The target is an ArsR family transcriptional regulator from Thermoprotei.

Target sequence: MRVLGKVERLRILALLRRRPMYVSEIARMLGMPYPLVHLHLKAMERVGLVESRYEMVTGARPHVRRYYRARDFRIVITPDLIARLAGGEGGEG

Starting minibinder sequence: MSEIERLLEEYRRRGFLIATDVERLPSGRKRYDIAVSPYVYTEESRRRIRELLRELERRYRVVERYEEDGNVVVTLIE

All structures and binding changes described here are computed predictions, not measurements.

## Design 1

Is complex formation with the target favoured or disfavoured by L17→W + D21→W + S37→K + D69→N?

Prediction: Strongly disfavoured. The model cannot place this binder reliably. In the starting design, binder L17 and S37 rest against target P35, while binder D21 and D69 form salt bridges with target R46 and R65. Removing those charges and adding bulk could both hurt, but their effects cannot be separated. The starting sequence remains the working design.

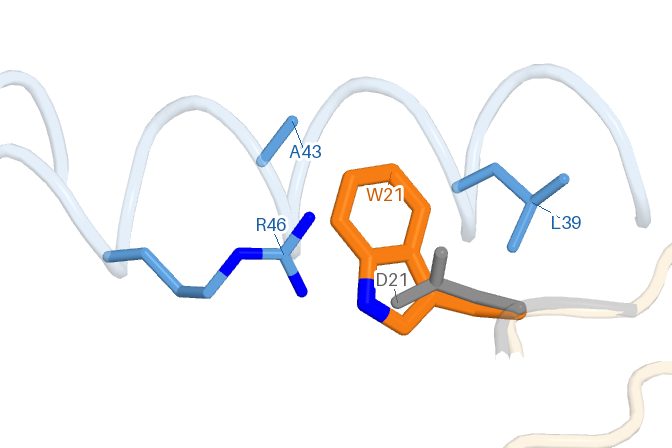
D21→W overlaid on the earlier pose near target L39, A43 and R46, with the old side chain gray, the new one orange and target residues blue. In every panel, a dashed line is a polar contact in that particular model; the text goes by what most predictions agree on, which may be fewer bonds.

## Design 2

What is the binding consequence of T20→I?

Prediction: Improvement. On the binder's first strand, both threonine and isoleucine only graze target L39, so the contacts do not explain the gain. Isoleucine may help stabilise the strand. T20→I enters the working design.

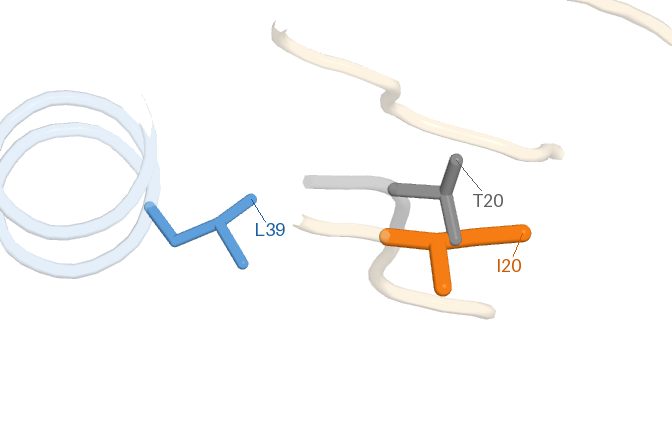
T20→I beside target L39.

## Design 3

Suppose E23→D + A35→I + V36→I + Y66→D were present. Would the binder become poorer?

Prediction: Yes, much poorer. Binder I35 reaches target Y34 and L39 as well as P35 and H38, but neighbouring binder D33 loses its hold on H38. On the third strand, binder D66 forms a salt bridge with target R66 while giving up tyrosine's packing against Y54, R65 and R66. Binder positions 23 and 36 lose marginal contacts. Crowding and lost aromatic surface are both plausible causes.

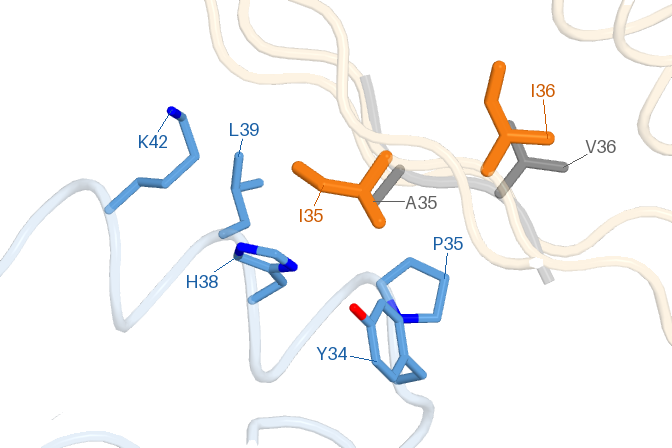
A35→I + V36→I near target Y34, P35, H38, L39 and K42.

## Design 4

Would the E68→A variant be preferred over the working design for engaging the target?

Prediction: No, the working design binds far better. Binder E68, on the third strand, hydrogen-bonds to the backbone and side chain of target S24 and to Y34, and pairs with R65. Alanine can make none of these bonds, and no dependable complex emerges. This suggests that the carboxylate anchors the binder.

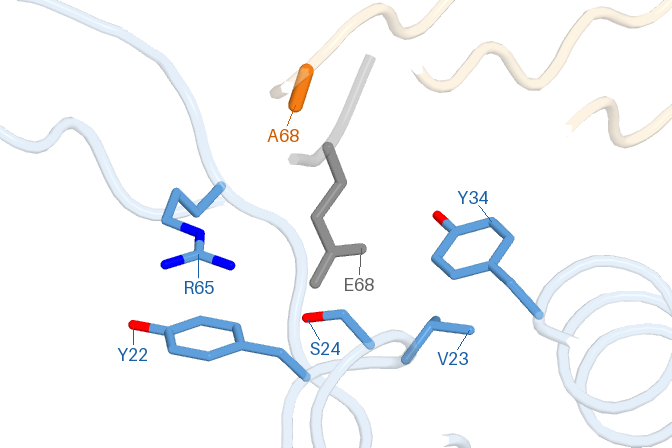
E68→A overlaid on the earlier pose near target V23, S24, Y34 and R65.

## Design 5

Does E68→D favour or disfavour complex formation?

Prediction: Neither; formation is about the same. The shorter aspartate keeps both kinds of hydrogen bond to target S24 and still lies against Y34, though it loses the Y34 hydrogen bond and the R65 salt bridge. Binder E64 and Y66 add contacts nearby. Holding S24 may be what matters most. The working design keeps E68.

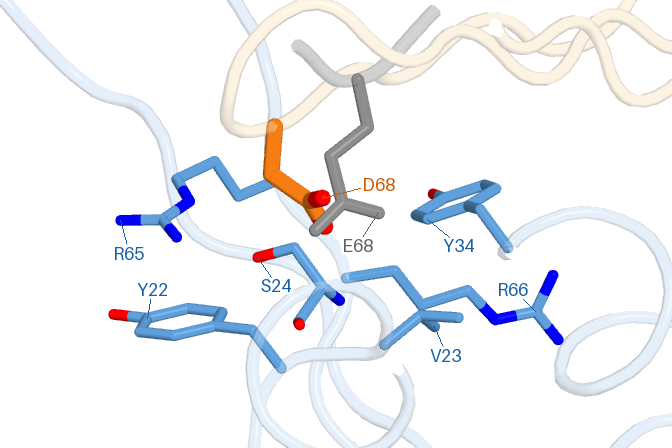
E68→D near target V23, S24, Y34 and R65.

## Design 6

What verdict describes the effect of A35→S on binding?

Prediction: Decline. Serine sits against target P35 and H38 just as alanine does, but binder D33 leaves H38 and pairs with target R46. A hydroxyl may be poorly suited to this snug second-strand site, where it would shed water without gaining a hydrogen bond to the target.

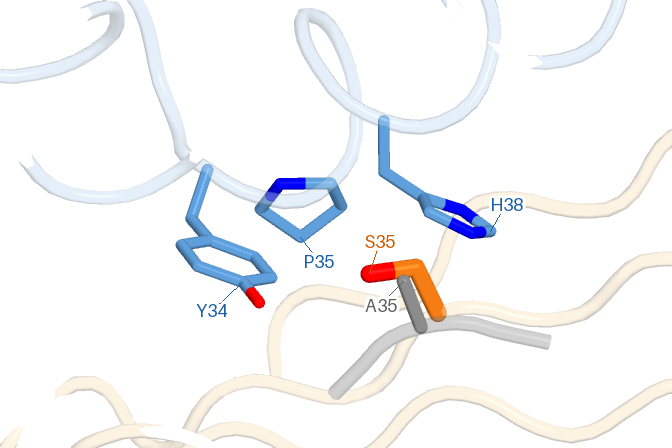
A35→S beside target Y34, P35 and H38.

## Design 7

With Y66→N in place, would this be a poorer binder?

Prediction: Yes, a far poorer one. Asparagine preserves the hydrogen bond to the backbone of target R66 but loses the ring's packing against target Y54, R65 and R66. In this setting, nothing appears to make up for the missing surface.

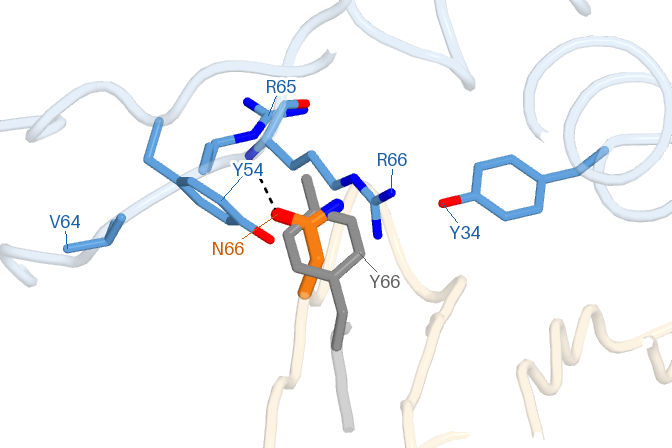
Y66→N near target Y54, V64, R65 and R66.

## Design 8

Would A19→P + E23→N + A35→V + E68→R engage the target better than the working design?

Prediction: No, far worse, with no trustworthy bound arrangement. Arginine replaces the binder's acidic partner for target S24 and brings positive charge towards target R65. Proline may distort the first strand where binder A19 meets target P35 and L39, and valine may crowd H38. Binder E23 had only slight contact with target R46. No single replacement can be blamed.

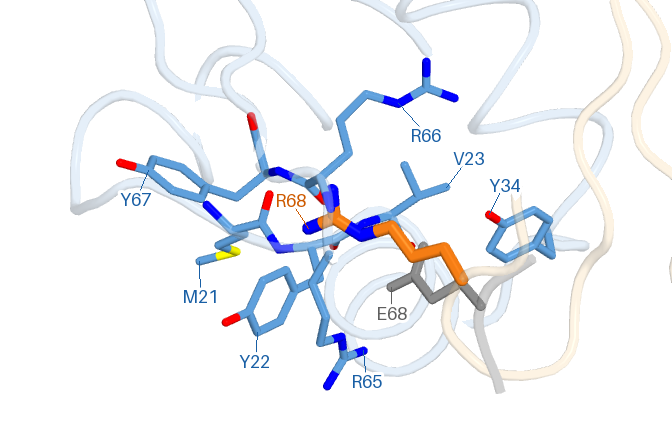
E68→R overlaid on the earlier pose near target Y22, V23, Y34 and R65.

## Design 9

Is the complex favoured or disfavoured by L17→W + E64→Y + Y66→W + V73→T?

Prediction: Neither; it forms about as well, in a shifted pose. Binder W17 lies against target P33, P35 and L36. Binder Y64 gives up glutamate's salt bridge but takes over the old Y66 contacts with target Y54, R65 and R66, while binder W66 moves to H63 and R65. Binder T73 hydrogen-bonds to target Y34.

The new packing may be offset by binder E68 losing the target S24 backbone and binder R31 approaching the like-charged target R66. None of these replacements is kept.

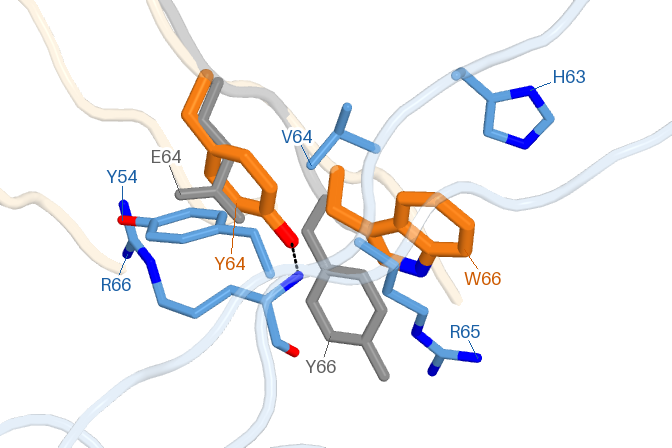
Y66→W + E64→Y near target Y54, H63, R65 and R66, with the old binder overlaid on the new pose.

## Design 10

Give a verdict on the binding consequence of D21→E + E23→P + A35→P + E68→R.

Prediction: Decline. It is a large one, and the binder's position becomes uncertain. Binder E21 retains the charge that pairs with target R46, but prolines in the first and second strands remove backbone hydrogen-bond donors that a sheet normally needs. The acid facing target S24 is also gone. Any of these could contribute.

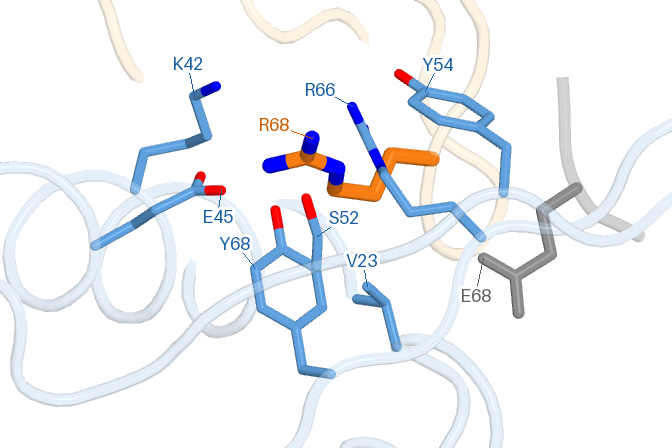
E68→R overlaid on the earlier pose near target V23, K42, Y54 and R66.

## Design 11

Suppose the binder carried I18→V + A35→E + Y66→N + E68→Q. Would it bind more poorly?

Prediction: Yes, far more poorly, with no reliable pose. Binder I18 only brushes target P35, but glutamate at binder position 35 puts a long, charged group where alanine fits against target P35 and H38. Glutamine keeps the shape of binder E68 without its charge. Since Y66→N is already damaging alone in this background, glutamine's own cost remains unknown.

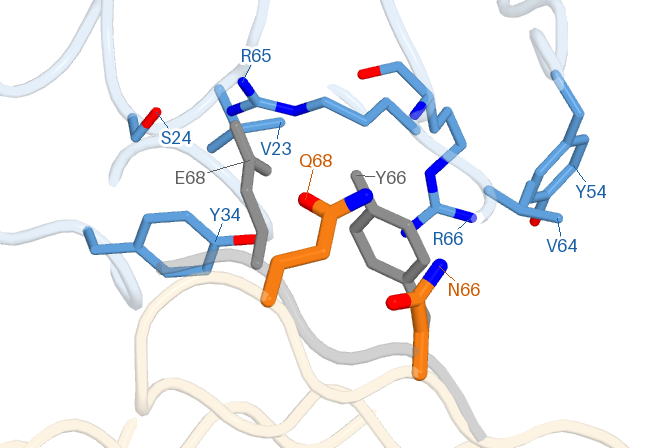
E68→Q + Y66→N overlaid on the earlier pose near target S24, Y34, Y54 and R66.

## Design 12

Would the S37→Y variant be preferred over the working design?

Prediction: No, the working design binds much better. Tyrosine adds target Y34 to serine's contact with P35, but the binder shifts. Binder D33 and A35 come away from target H38, and binder R31 ends up near the positive target R46. The ring seems too large to fit without displacing the second strand.

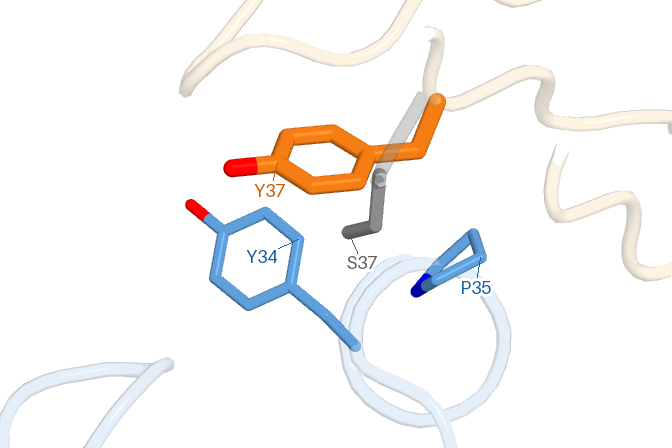
S37→Y beside target Y34 and P35.

## Design 13

Does R50→L + Y66→N + D69→G + V73→D favour or disfavour formation of the complex?

Prediction: It favours it. On the binder's fourth strand, V73 simply packs against target Y34 and H38. Aspartate stays against H38, hydrogen-bonds to Y34 and forms a salt bridge with target R66, and binder E64 gains one with target K42. Binder N66 retains packing only on target R66, loop residue G69 gives up aspartate's bonds to target S24 and R65, and helical L50 makes no lasting target contact.

Y66→N is harmful alone, so its companions appear to compensate. D73 is a plausible source, though its effect is not isolated. All four replacements join the working design.

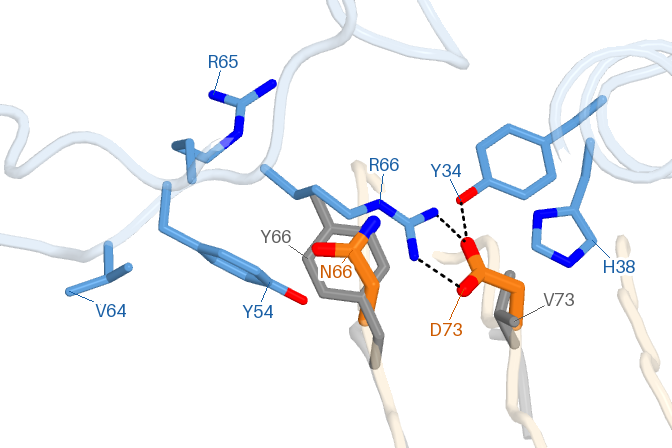
Y66→N + V73→D near target Y34, H38, Y54 and R66.

## Design 14

How does E68→M affect binding?

Prediction: Decline. The loss is large. In the working design, binder E68 hydrogen-bonds to the backbone of target V23 and S24 and to the S24 hydroxyl. Methionine has similar length but no carboxylate, and settles against target Y54, R65 and R66. The binder shifts, and its D21 and E23 lose their salt bridges with target R46. Hydrophobic packing seems a poor substitute for the polar anchor.

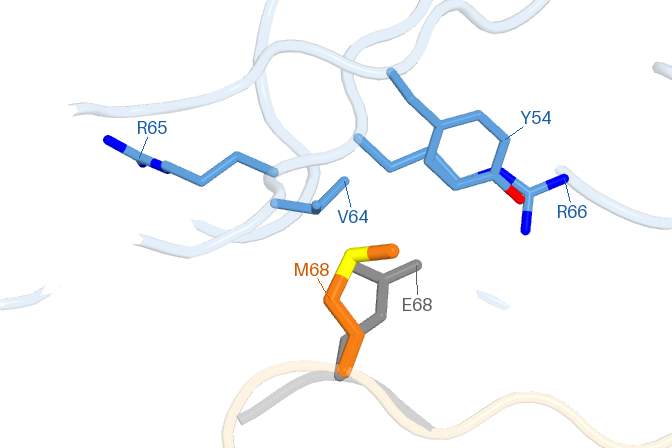
E68→M near target Y54, R65 and R66, with the old binder overlaid on the new pose.

## Design 15

If I20→Y + D21→W + N66→W + E68→R were present, would the binder be poorer?

Prediction: Yes, much poorer, and the model finds no convincing placement. The binder loses the acids that engage target R46 and the V23–S24 backbone. It also gains bulky rings near target L39 and R66. The missing acids are likely contributors, although crowding cannot be excluded.

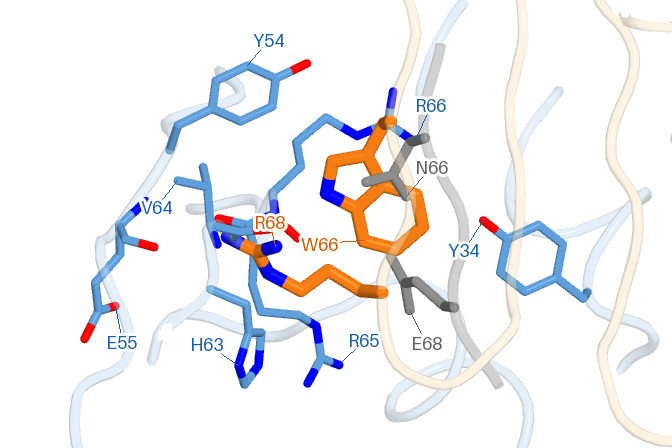
E68→R + N66→W overlaid on the earlier pose near target Y34, Y54, R65 and R66.

## Design 16

Would E68→R alone be preferred over the working design for engaging the target?

Prediction: No, the working design binds far better. Arginine abandons target V23 and S24 and makes only glancing contact with V64. The binder moves, breaking its salt bridges to target R46. Backbone NH groups need a hydrogen-bond acceptor, whereas arginine is a donor and may also be repelled by target R65. This replacement could by itself account for the losses in designs 8, 10 and 15.

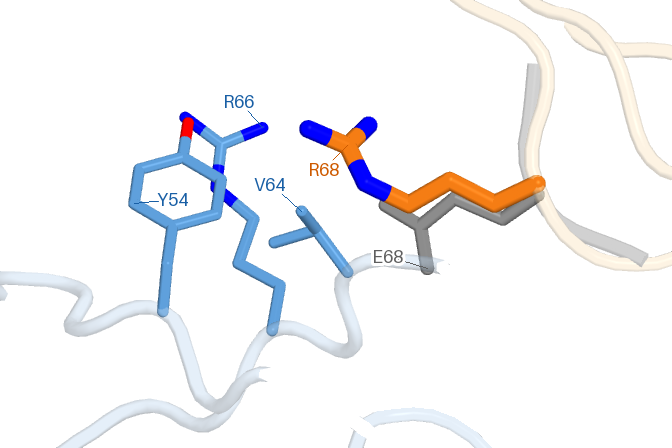
E68→R near target Y54, V64 and R66, with the old binder overlaid on the new pose.

## Design 17

Is complex formation favoured or disfavoured by L17→K + D21→A + E68→T + V72→A?

Prediction: Strongly disfavoured. Binder K17 keeps contact with target P35 but not P33, A21 cannot pair with target R46, and A72 loses a faint contact with target Y34. Binder T68 leaves the V23–S24 site and the pose shifts. Threonine's short, neutral side chain probably cannot stand in for a carboxylate, though the other replacements may share the blame.

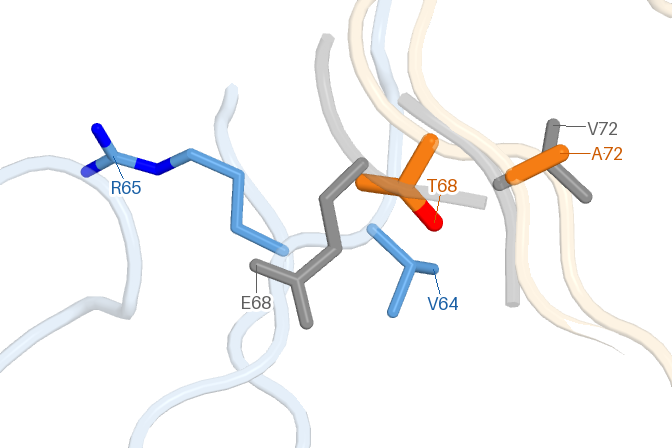
E68→T + V72→A near target V64 and R65, with the old binder overlaid on the new pose.

## Design 18

Which verdict describes the binding consequence of E68→D in the current working design?

Prediction: Improvement. Aspartate preserves the hydrogen bonds to target V23 and S24 and adds a salt bridge with R65. Binder D33 regains target H38, and binder N66 hydrogen-bonds to the backbone of target R66.

The same replacement is neutral in design 5, so context matters. With binder Y66 and D69 now replaced, the shorter acid may let the sheet sit closer and take over the pairing with target R65. E68→D is carried forward.

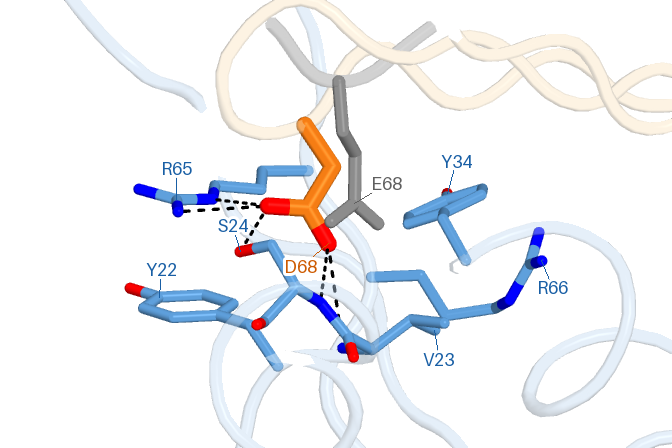
E68→D near target V23, S24, Y34 and R65.

## Design 19

Suppose N71→D were present. Would this binder become a poorer one?

Prediction: Yes, a much poorer one. Both residues lie against target Y34 from the fourth strand, but with aspartate, binder D33 loses its contacts with target H38 and K42. The local contacts do not explain so large a drop. An extra charge near binder D68 and D73, with no salt bridge to the target, may be unfavourable.

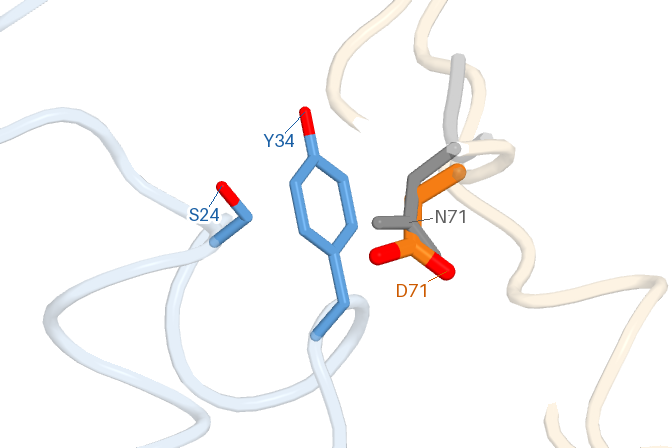
N71→D near target S24 and Y34.

## What the predictions favour

The best design overall is design 18, which carries T20→I + R50→L + Y66→N + E68→D + D69→G + V73→D. It is predicted to bind far better than the starting design, with a confidently modelled interface.

Final sequence: MSEIERLLEEYRRRGFLIAIDVERLPSGRKRYDIAVSPYVYTEESRRRILELLRELERRYRVVERNEDGGNVDVTLIE

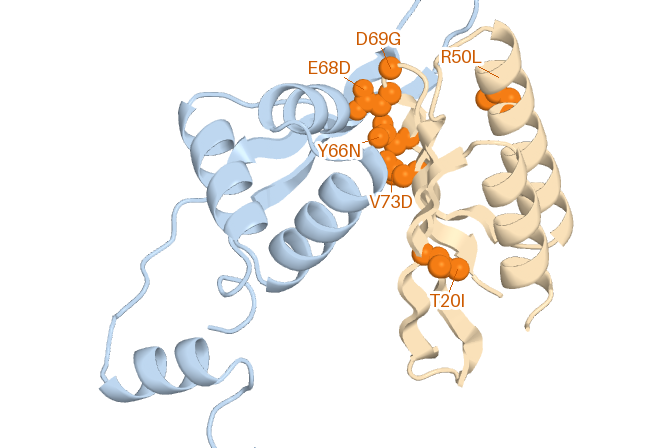
The final complex, with the target pale blue, the binder pale orange and side chains that differ from the start as orange spheres.

The predictions most clearly favour a carboxylate at binder position 68, accepting hydrogen bonds from target V23 and S24 beside R65. Glutamate works, and aspartate does better in the later background. Every design without an acid there fares much worse.

Other binder acids meet the target's basic surface: D21 pairs with R46, E64 with K42, E67 with R61 and D73 with R66. Binder D33 holds target H38, and D73 also bonds to target Y34. Placement appears to matter more than total charge, since neutral asparagine is preferred over aspartate at binder position 71.

Against target P35 and H38, the predictions favour a close fit, with alanine at binder position 35 and small serine at 37. Binder L17 and A19 add nonpolar packing on target P35, and isoleucine is preferred over threonine at binder position 20. At binder position 66, tyrosine's packing matters in the early background, and asparagine succeeds only alongside the other replacements of design 13.

The changes to avoid are removing or reversing the charge at binder position 68, adding a hydroxyl at 35, placing a large ring at 37 and introducing an acid at 71. Strand prolines also look risky, although they appear only together with other damaging replacements.